The target is a BrnT family toxin from an unclassified Thioalkalivibrio.

Target sequence: MELKMNDSTGERRSVLEIRDEDEGVWIRVIKRVHDYQIIVFDLNSQNEVGRVSRRRRKAAFDYARACVA

Starting nanobody, numbered sequentially rather than by an antibody scheme: QVQLVESGGGLVQAGGSLTLSCVASGRNIRRYVIGWFRQAPGKEREFVAAIQWADGVTNYADSVKGRFTISRDDAKNTVYLQMNSLKPEETAVYYCAADFLSDTLRLPSSYDYWGQGTQVTVSS

Structure prediction before any mutation:
Amino acid sequence: MELKMNDSTGERRSVLEIRDEDEGVWIRVIKRVHDYQIIVFDLNSQNEVGRVSRRRRKAAFDYARACVA
Amino acid sequence: QVQLVESGGGLVQAGGSLTLSCVASGRNIRRYVIGWFRQAPGKEREFVAAIQWADGVTNYADSVKGRFTISRDDAKNTVYLQMNSLKPEETAVYYCAADFLSDTLRLPSSYDYWGQGTQVTVSS
């Protein structure tokens, strides 16, 4: 049986991912029930280095893009 | 490593205006929140205002809303605090602080990097 529930498999509810090898970061934007979470990872260590949230999709996408600009 | 240098403090009459500057240097500064805090003698540091560098989102203490404006100039790596209609009780050392990728804007304990402070004195 194949389960395609993104919540039940640990699948990230990513609505945007930015991978910037030059800056050494990987950014995921996760849709939550009432907001969007922006999570930043260090590509070299593979650790999360921080996260912030925004209520609106555009604000979350703008934040994520500004982090790598 | 982030380094922060405040400037612009001084003596001002009640009802007057003053602009503080915080020059930030370091890698990945766009990923920081820059906050202003103040500390009067014998009191704890108090949140004043903060700006999310990446998207310009701001937060203000209720006591300064409508009178203070926080802003940033990306070209100069500088955050400004414009203070209008100053009151004598706003006499304090004002500190610029930086916190990495945080939504906990108002808590001094969340901020990893601090400037050395600039004195603001509001005379009545």

All structures and binding changes described here are computational predictions, not experimental observations.

## Mutant 1

What does D55P+S102N+D103S do to the starting nanobody?

Predicted binding is reduced. The mutations remove negative charges from CDR2 and CDR3 and enlarge a CDR3 serine. Neither sequence docks reliably, so contacts cannot explain the difference.

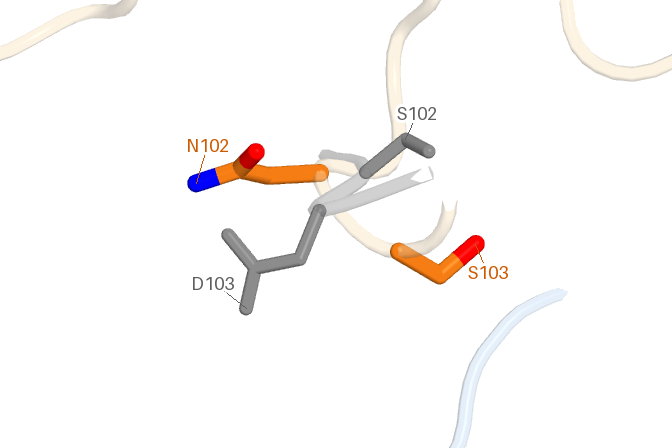
Binder mutations D103S and S102N, with the parent overlaid on the mutant's pose; close-ups show old side chains gray, new ones orange and any nearby target residues blue. The close-ups each come from a single predicted structure, whose polar contacts are dashed; some don't hold up in repeat predictions, and the text doesn't count them.

## Mutant 2

How does the more conservative D55E+F100Y+S102A fare?

It is predicted to be deleterious. The CDR2 acid lengthens, while CDR3 gains a hydroxyl at position 100 and loses one at 102. No dependable binding mode emerges.

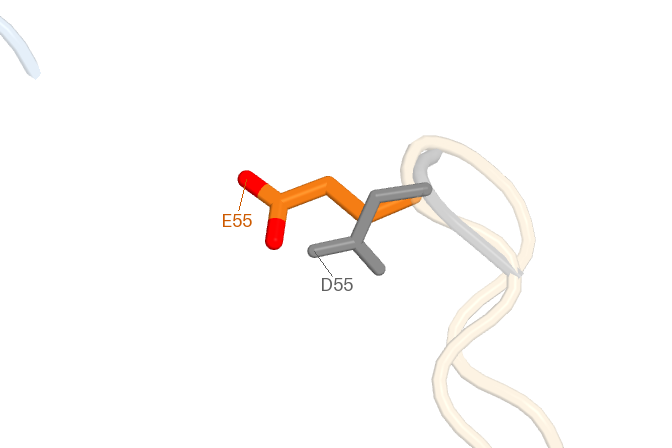
Binder mutation D55E, with the parent overlaid on the mutant's pose.

## Mutant 3

What follows from F100P alone?

It is expected to reduce affinity. Proline removes an aromatic ring and constrains the CDR3 backbone, but the complex is too uncertain to show whether either matters.

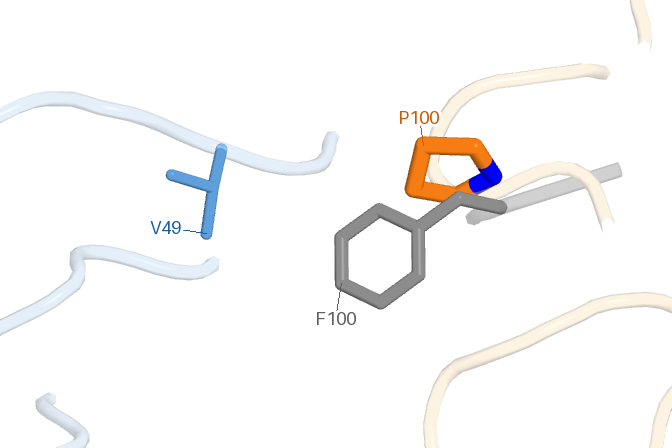
F100P beside target V49.

## Mutant 4

Does a large aromatic in CDR2, D55W, help?

No, predicted binding is reduced. Exchanging charge for a broad nonpolar surface leaves the nanobody's placement unresolved.

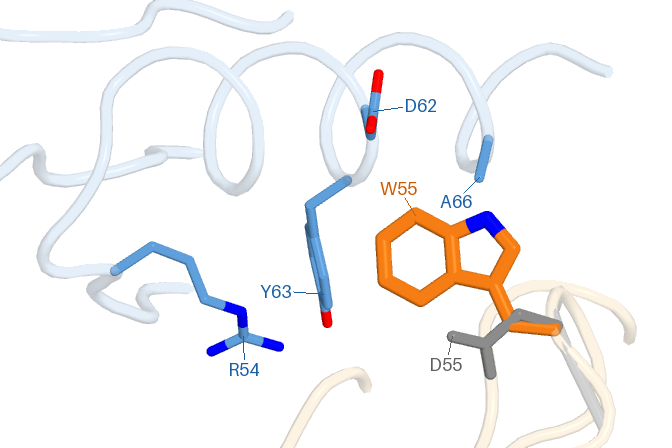
D55W near target R54, D62, Y63 and A66, with the parent overlaid on the mutant's pose.

## Mutant 5

What is the effect of F100L+L101M+D103Y?

The combination is predicted to be deleterious. CDR3 exchanges two hydrophobic residues for others and an acid for an aromatic, without settling on the target.

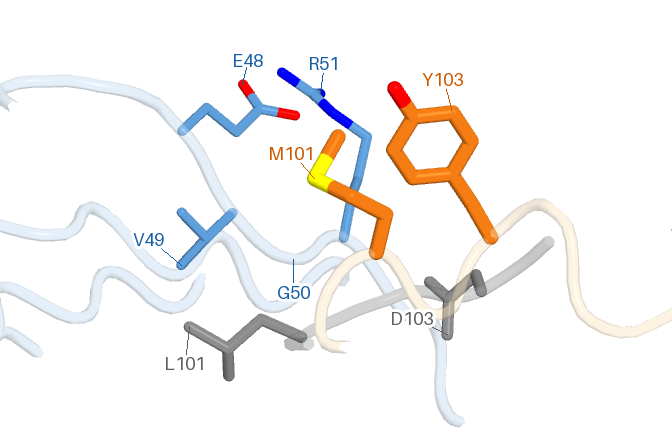
L101M and D103Y near target E48, V49, G50 and R51, with the parent overlaid on the mutant's pose.

## Mutant 6

How does D55L+L101P+D103N compare with the start?

Predicted binding is reduced. CDR2 and CDR3 each lose an acid, and proline restricts CDR3. There are no trustworthy contacts to interpret.

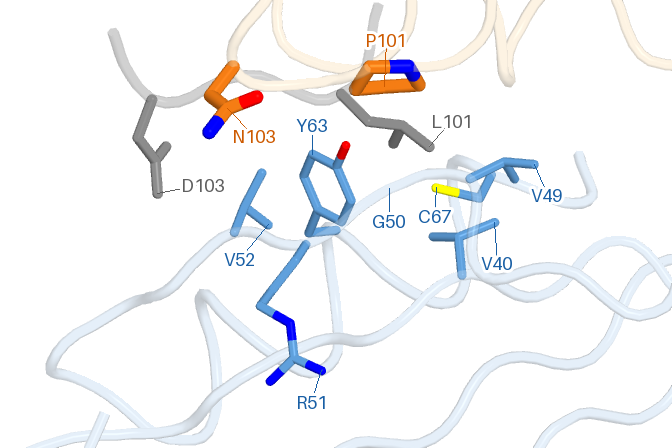
L101P and D103N near target V40, V49 to V52, Y63 and C67.

## Mutant 7

What happens with F100V?

This smaller, branched CDR3 residue is expected to reduce affinity. Docking stays uncertain and offers no explanation, and the starting nanobody remains the parent sequence.

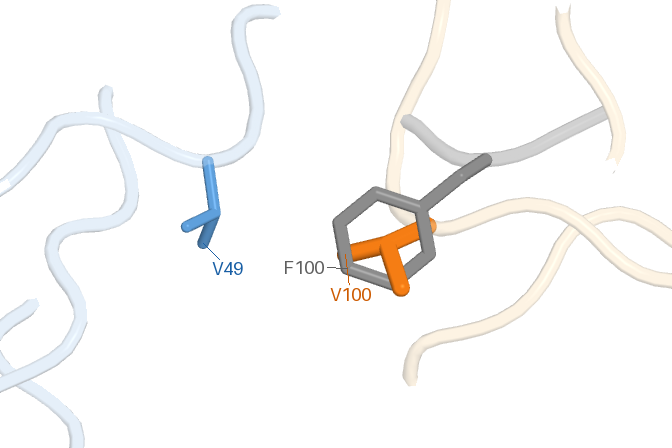
F100V beside target V49.

## Mutant 8

What does Q52Y+L101G+L107V change?

Predicted binding is greatly improved, and this becomes the parent sequence. A well-defined complex appears. In CDR2, Y52 lies against target V52, R54 and Y63, whose nonpolar and flat surfaces suit an aromatic ring. In CDR3, G101 forms a backbone-to-backbone hydrogen bond with target strand residue R51, while V107 makes no lasting contact.

Removing the leucine side chain may let the loop approach that strand, though no mutation can be credited individually.

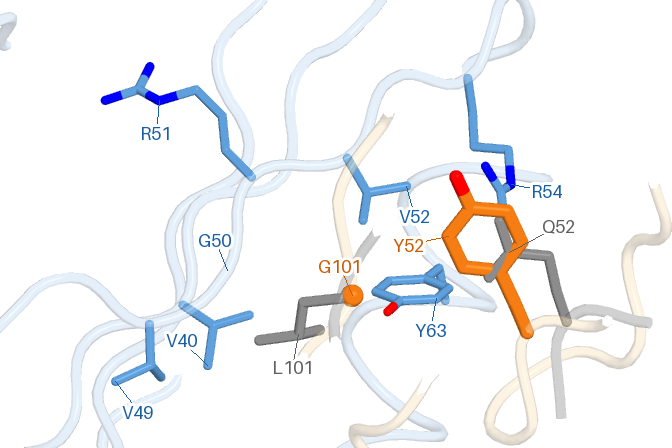
L101G and Q52Y among target V40, V49 to V52, R54 and Y63.

## Mutant 9

How does the new parent sequence respond to Y52T+F100W+D103G?

Predicted binding is sharply reduced, and the defined complex is lost. Threonine replaces the ring that met target V52, R54 and Y63, and tryptophan enlarges the residue resting on target V49. Binder D103 had touched target V52 and hydrogen-bonded to R51 and S53; glycine cannot reproduce its side-chain interactions. Any of these changes could contribute.

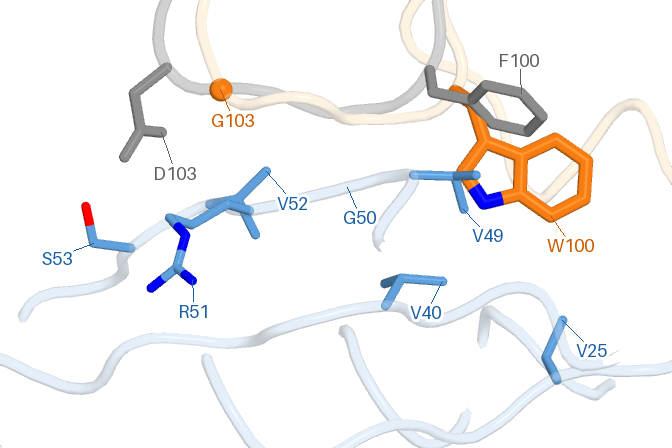
F100W and D103G near target V25, V40 and V49 to S53.

## Mutant 10

Does D99Q, in CDR3, matter?

Yes, it is expected to enhance affinity greatly, and it joins the parent sequence. Neither residue touches the target consistently, so contacts do not explain the gain. Removing the charge might favor the loop's bound shape.

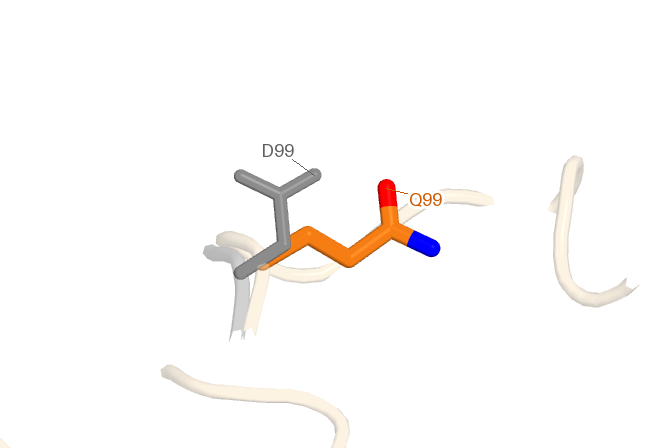
Binder mutation D99Q, with no target residue close enough to draw.

## Mutant 11

What comes of A54T+G101T+S102P?

It is predicted to be strongly deleterious, and docking becomes unreliable. In CDR2, A54 had nestled against target helix residues Y63 and A66, where threonine may be too bulky. Binder S102 only grazed target R51 and V52, but proline there, or branching at 101, could disturb the backbone bond to R51.

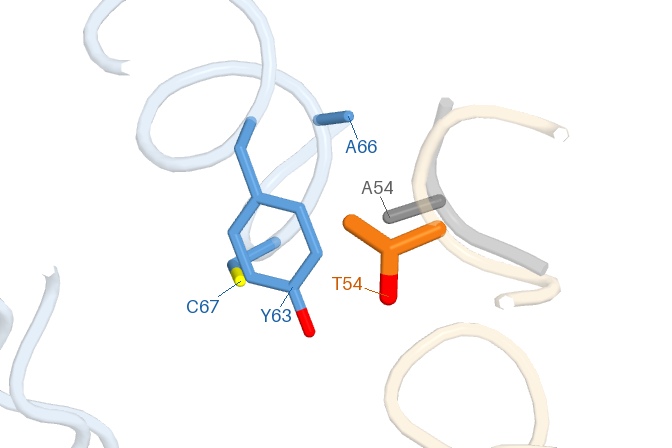
A54T beside target Y63, A66 and C67.

## Mutant 12

Can serine replace the CDR2 aspartate, as in D55S?

Predicted binding is greatly reduced. Binder D55 formed a salt bridge with target R54 and leaned on target Y63; with serine, no convincing complex remains. This single mutation shows that D55 matters to the model, probably because its charge complements the arginine.

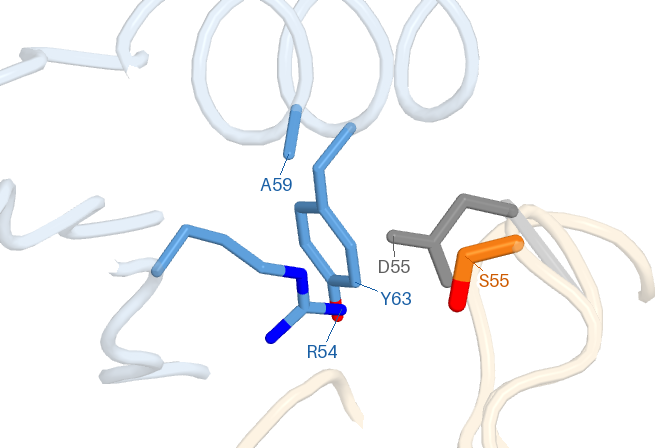
D55S near target R54, A59 and Y63.

## Mutant 13

How does R27V+Y52N+G101Y, spanning all three CDRs, perform?

It is expected to reduce affinity severely, and the binding mode becomes uncertain. Binder R27 had no persistent contact, making the other changes likelier causes. Asparagine lacks the ring that covered target V52, R54 and Y63, while tyrosine may crowd the backbone's approach to target R51.

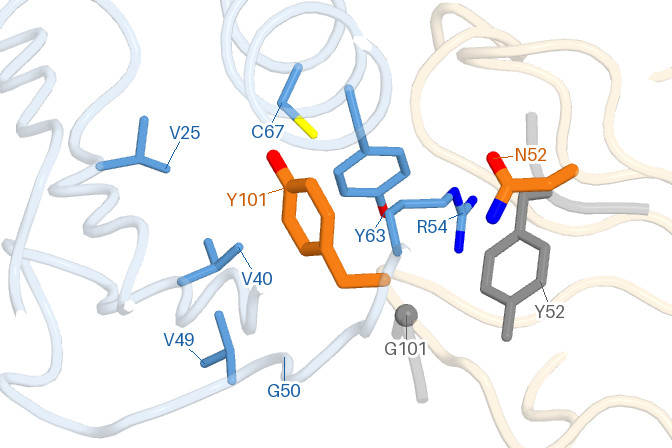
G101Y and Y52N among target V25, V40, V49, G50, R54, Y63 and C67.

## Mutant 14

What about R31V+G101D+S102Q?

Predicted binding is much reduced, with no reliable placement. In CDR1, R31 had touched target V25 and C67 and hydrogen-bonded to the C67 backbone, which valine's side chain cannot do. Aspartate at binder position 101 may also bring charge into largely nonpolar surroundings, while glutamine replaces a serine that made little contact.

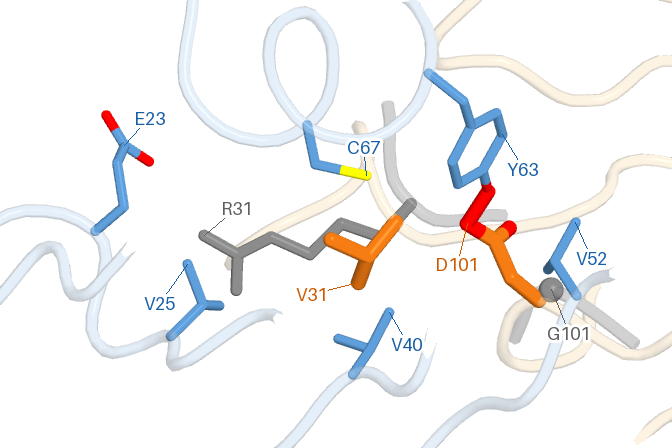
R31V and G101D near target E23, V25, V40, V52, Y63 and C67.

## Mutant 15

What does F100L+G101N+S102N achieve in CDR3?

It is predicted to be strongly deleterious, although local contacts survive. L100 still meets target V49, and N102 brushes target R51 and V52. N101 keeps the backbone bond to target R51 and adds a hydrogen bond to target Y63.

Elsewhere, binder R31 loses its bond to the target C67 backbone, perhaps because the nanobody shifts. A new hydrogen bond need not improve the whole interface.

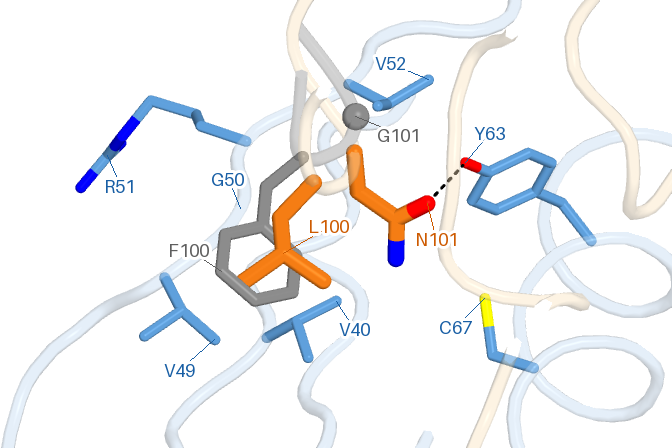
G101N and F100L among target V40, V49 to V52, Y63 and C67.

## Mutant 16

How does changing CDR1's charge with R27G+R30E+R31S play out?

Predicted binding is greatly reduced, and the complex becomes ill-defined. Binder R27 had no stable contact, and R30 only skimmed target A66, C67 and A69. Serine, however, probably cannot reach target V25 and C67 as R31 did, and the more acidic loop may repel target E23.

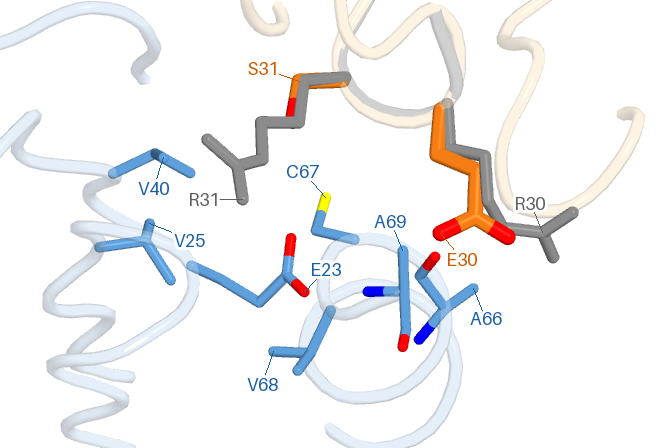
R31S and R30E near target E23, V25, V40 and A66 to A69, with the mutant overlaid on the parent's pose.

## Mutant 17

What results from N28T+F100P+D112S?

It is predicted to be beneficial and becomes the parent sequence. In CDR1, T28 grazes target E23 as asparagine did. In CDR3, P100 has less contact with target V49 than phenylalanine had, and position 112 still makes no regular contact.

The gain may arise indirectly, since binder R30 now forms a salt bridge with target E23 and settles against A66 and C67. F100P alone was unfavorable in the starting nanobody, so either context changes its effect or its companions outweigh it.

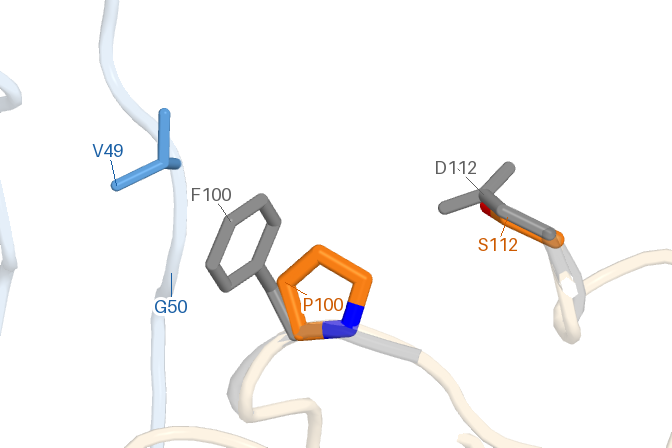
F100P and D112S, with target V49 and G50.

## Mutant 18

Where does T28R+Y52K+D55E lead?

It is expected to reduce affinity greatly, and reliable docking disappears. Lysine replaces aromatic packing with a positive charge near target R54, a plausible repulsion. Glutamate keeps the charge of binder D55, but its length may misalign the salt bridge. Arginine replaces a threonine that scarcely met target E23, and its contribution cannot be separated.

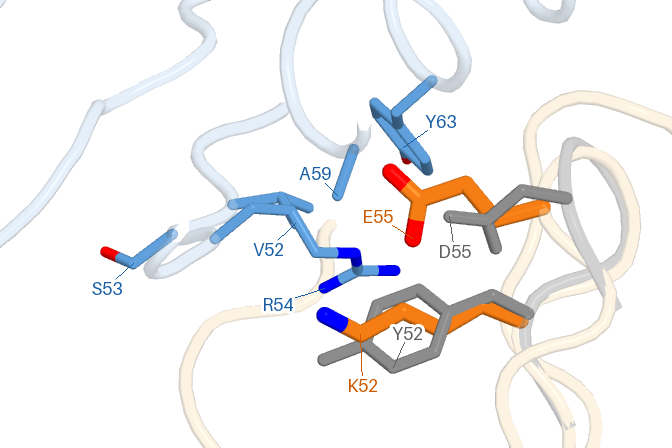
Y52K and D55E near target V52, S53, R54, A59 and Y63, with the mutant overlaid on the parent's pose.

## Mutant 19

What does P100Q do?

Predicted binding is essentially unchanged, and the parent sequence keeps proline. Glutamine rests against target V49, which proline only brushed, suggesting that closer contact here adds little.

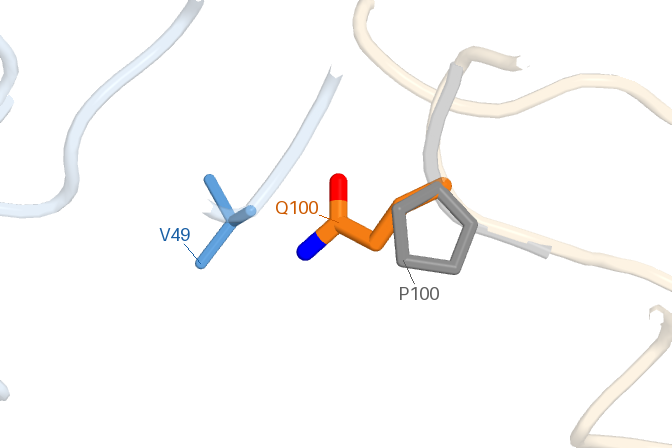
P100Q beside target V49.

## What the target favors

The best design is mutant 17, carrying N28T+Q52Y+D99Q+F100P+L101G+L107V+D112S, with predicted binding greatly improved over the start.

Final sequence: QVQLVESGGGLVQAGGSLTLSCVASGRTIRRYVIGWFRQAPGKEREFVAAIYWADGVTNYADSVKGRFTISRDDAKNTVYLQMNSLKPEETAVYYCAAQPGSDTLRVPSSYSYWGQGTQVTVSS

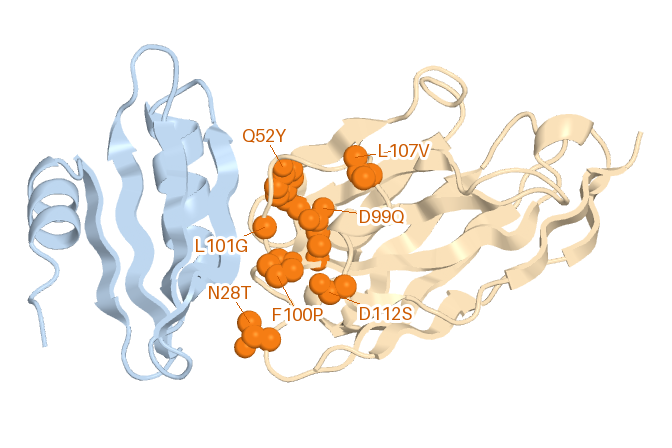
The final complex, with the target pale blue, the binder pale orange and side chains that differ from the start as orange spheres.

The predictions favor an interface shared across the CDRs. In CDR1, long, positive R30 and R31 pair with target E23 and lie against the helix end around C67. In CDR2, aromatic Y52 covers target V52, R54 and Y63, while small A54 fits against target Y63 and A66. Acidic D55 pairs with target R54, which binder V57 also touches.

In CDR3, the model favors glycine at 101, bonding to the target R51 backbone, and aspartate at 103, hydrogen-bonding to target S53. It prefers glutamine to aspartate at 99 despite the lack of steady contact, and accepts proline or glutamine at 100.

The predictions argue against neutralizing binder D55, removing the ring at 52, enlarging G101 or stripping CDR1 of its contacting arginines. Of these warnings, only the first rests on a single mutation; the others are inferred from combined changes.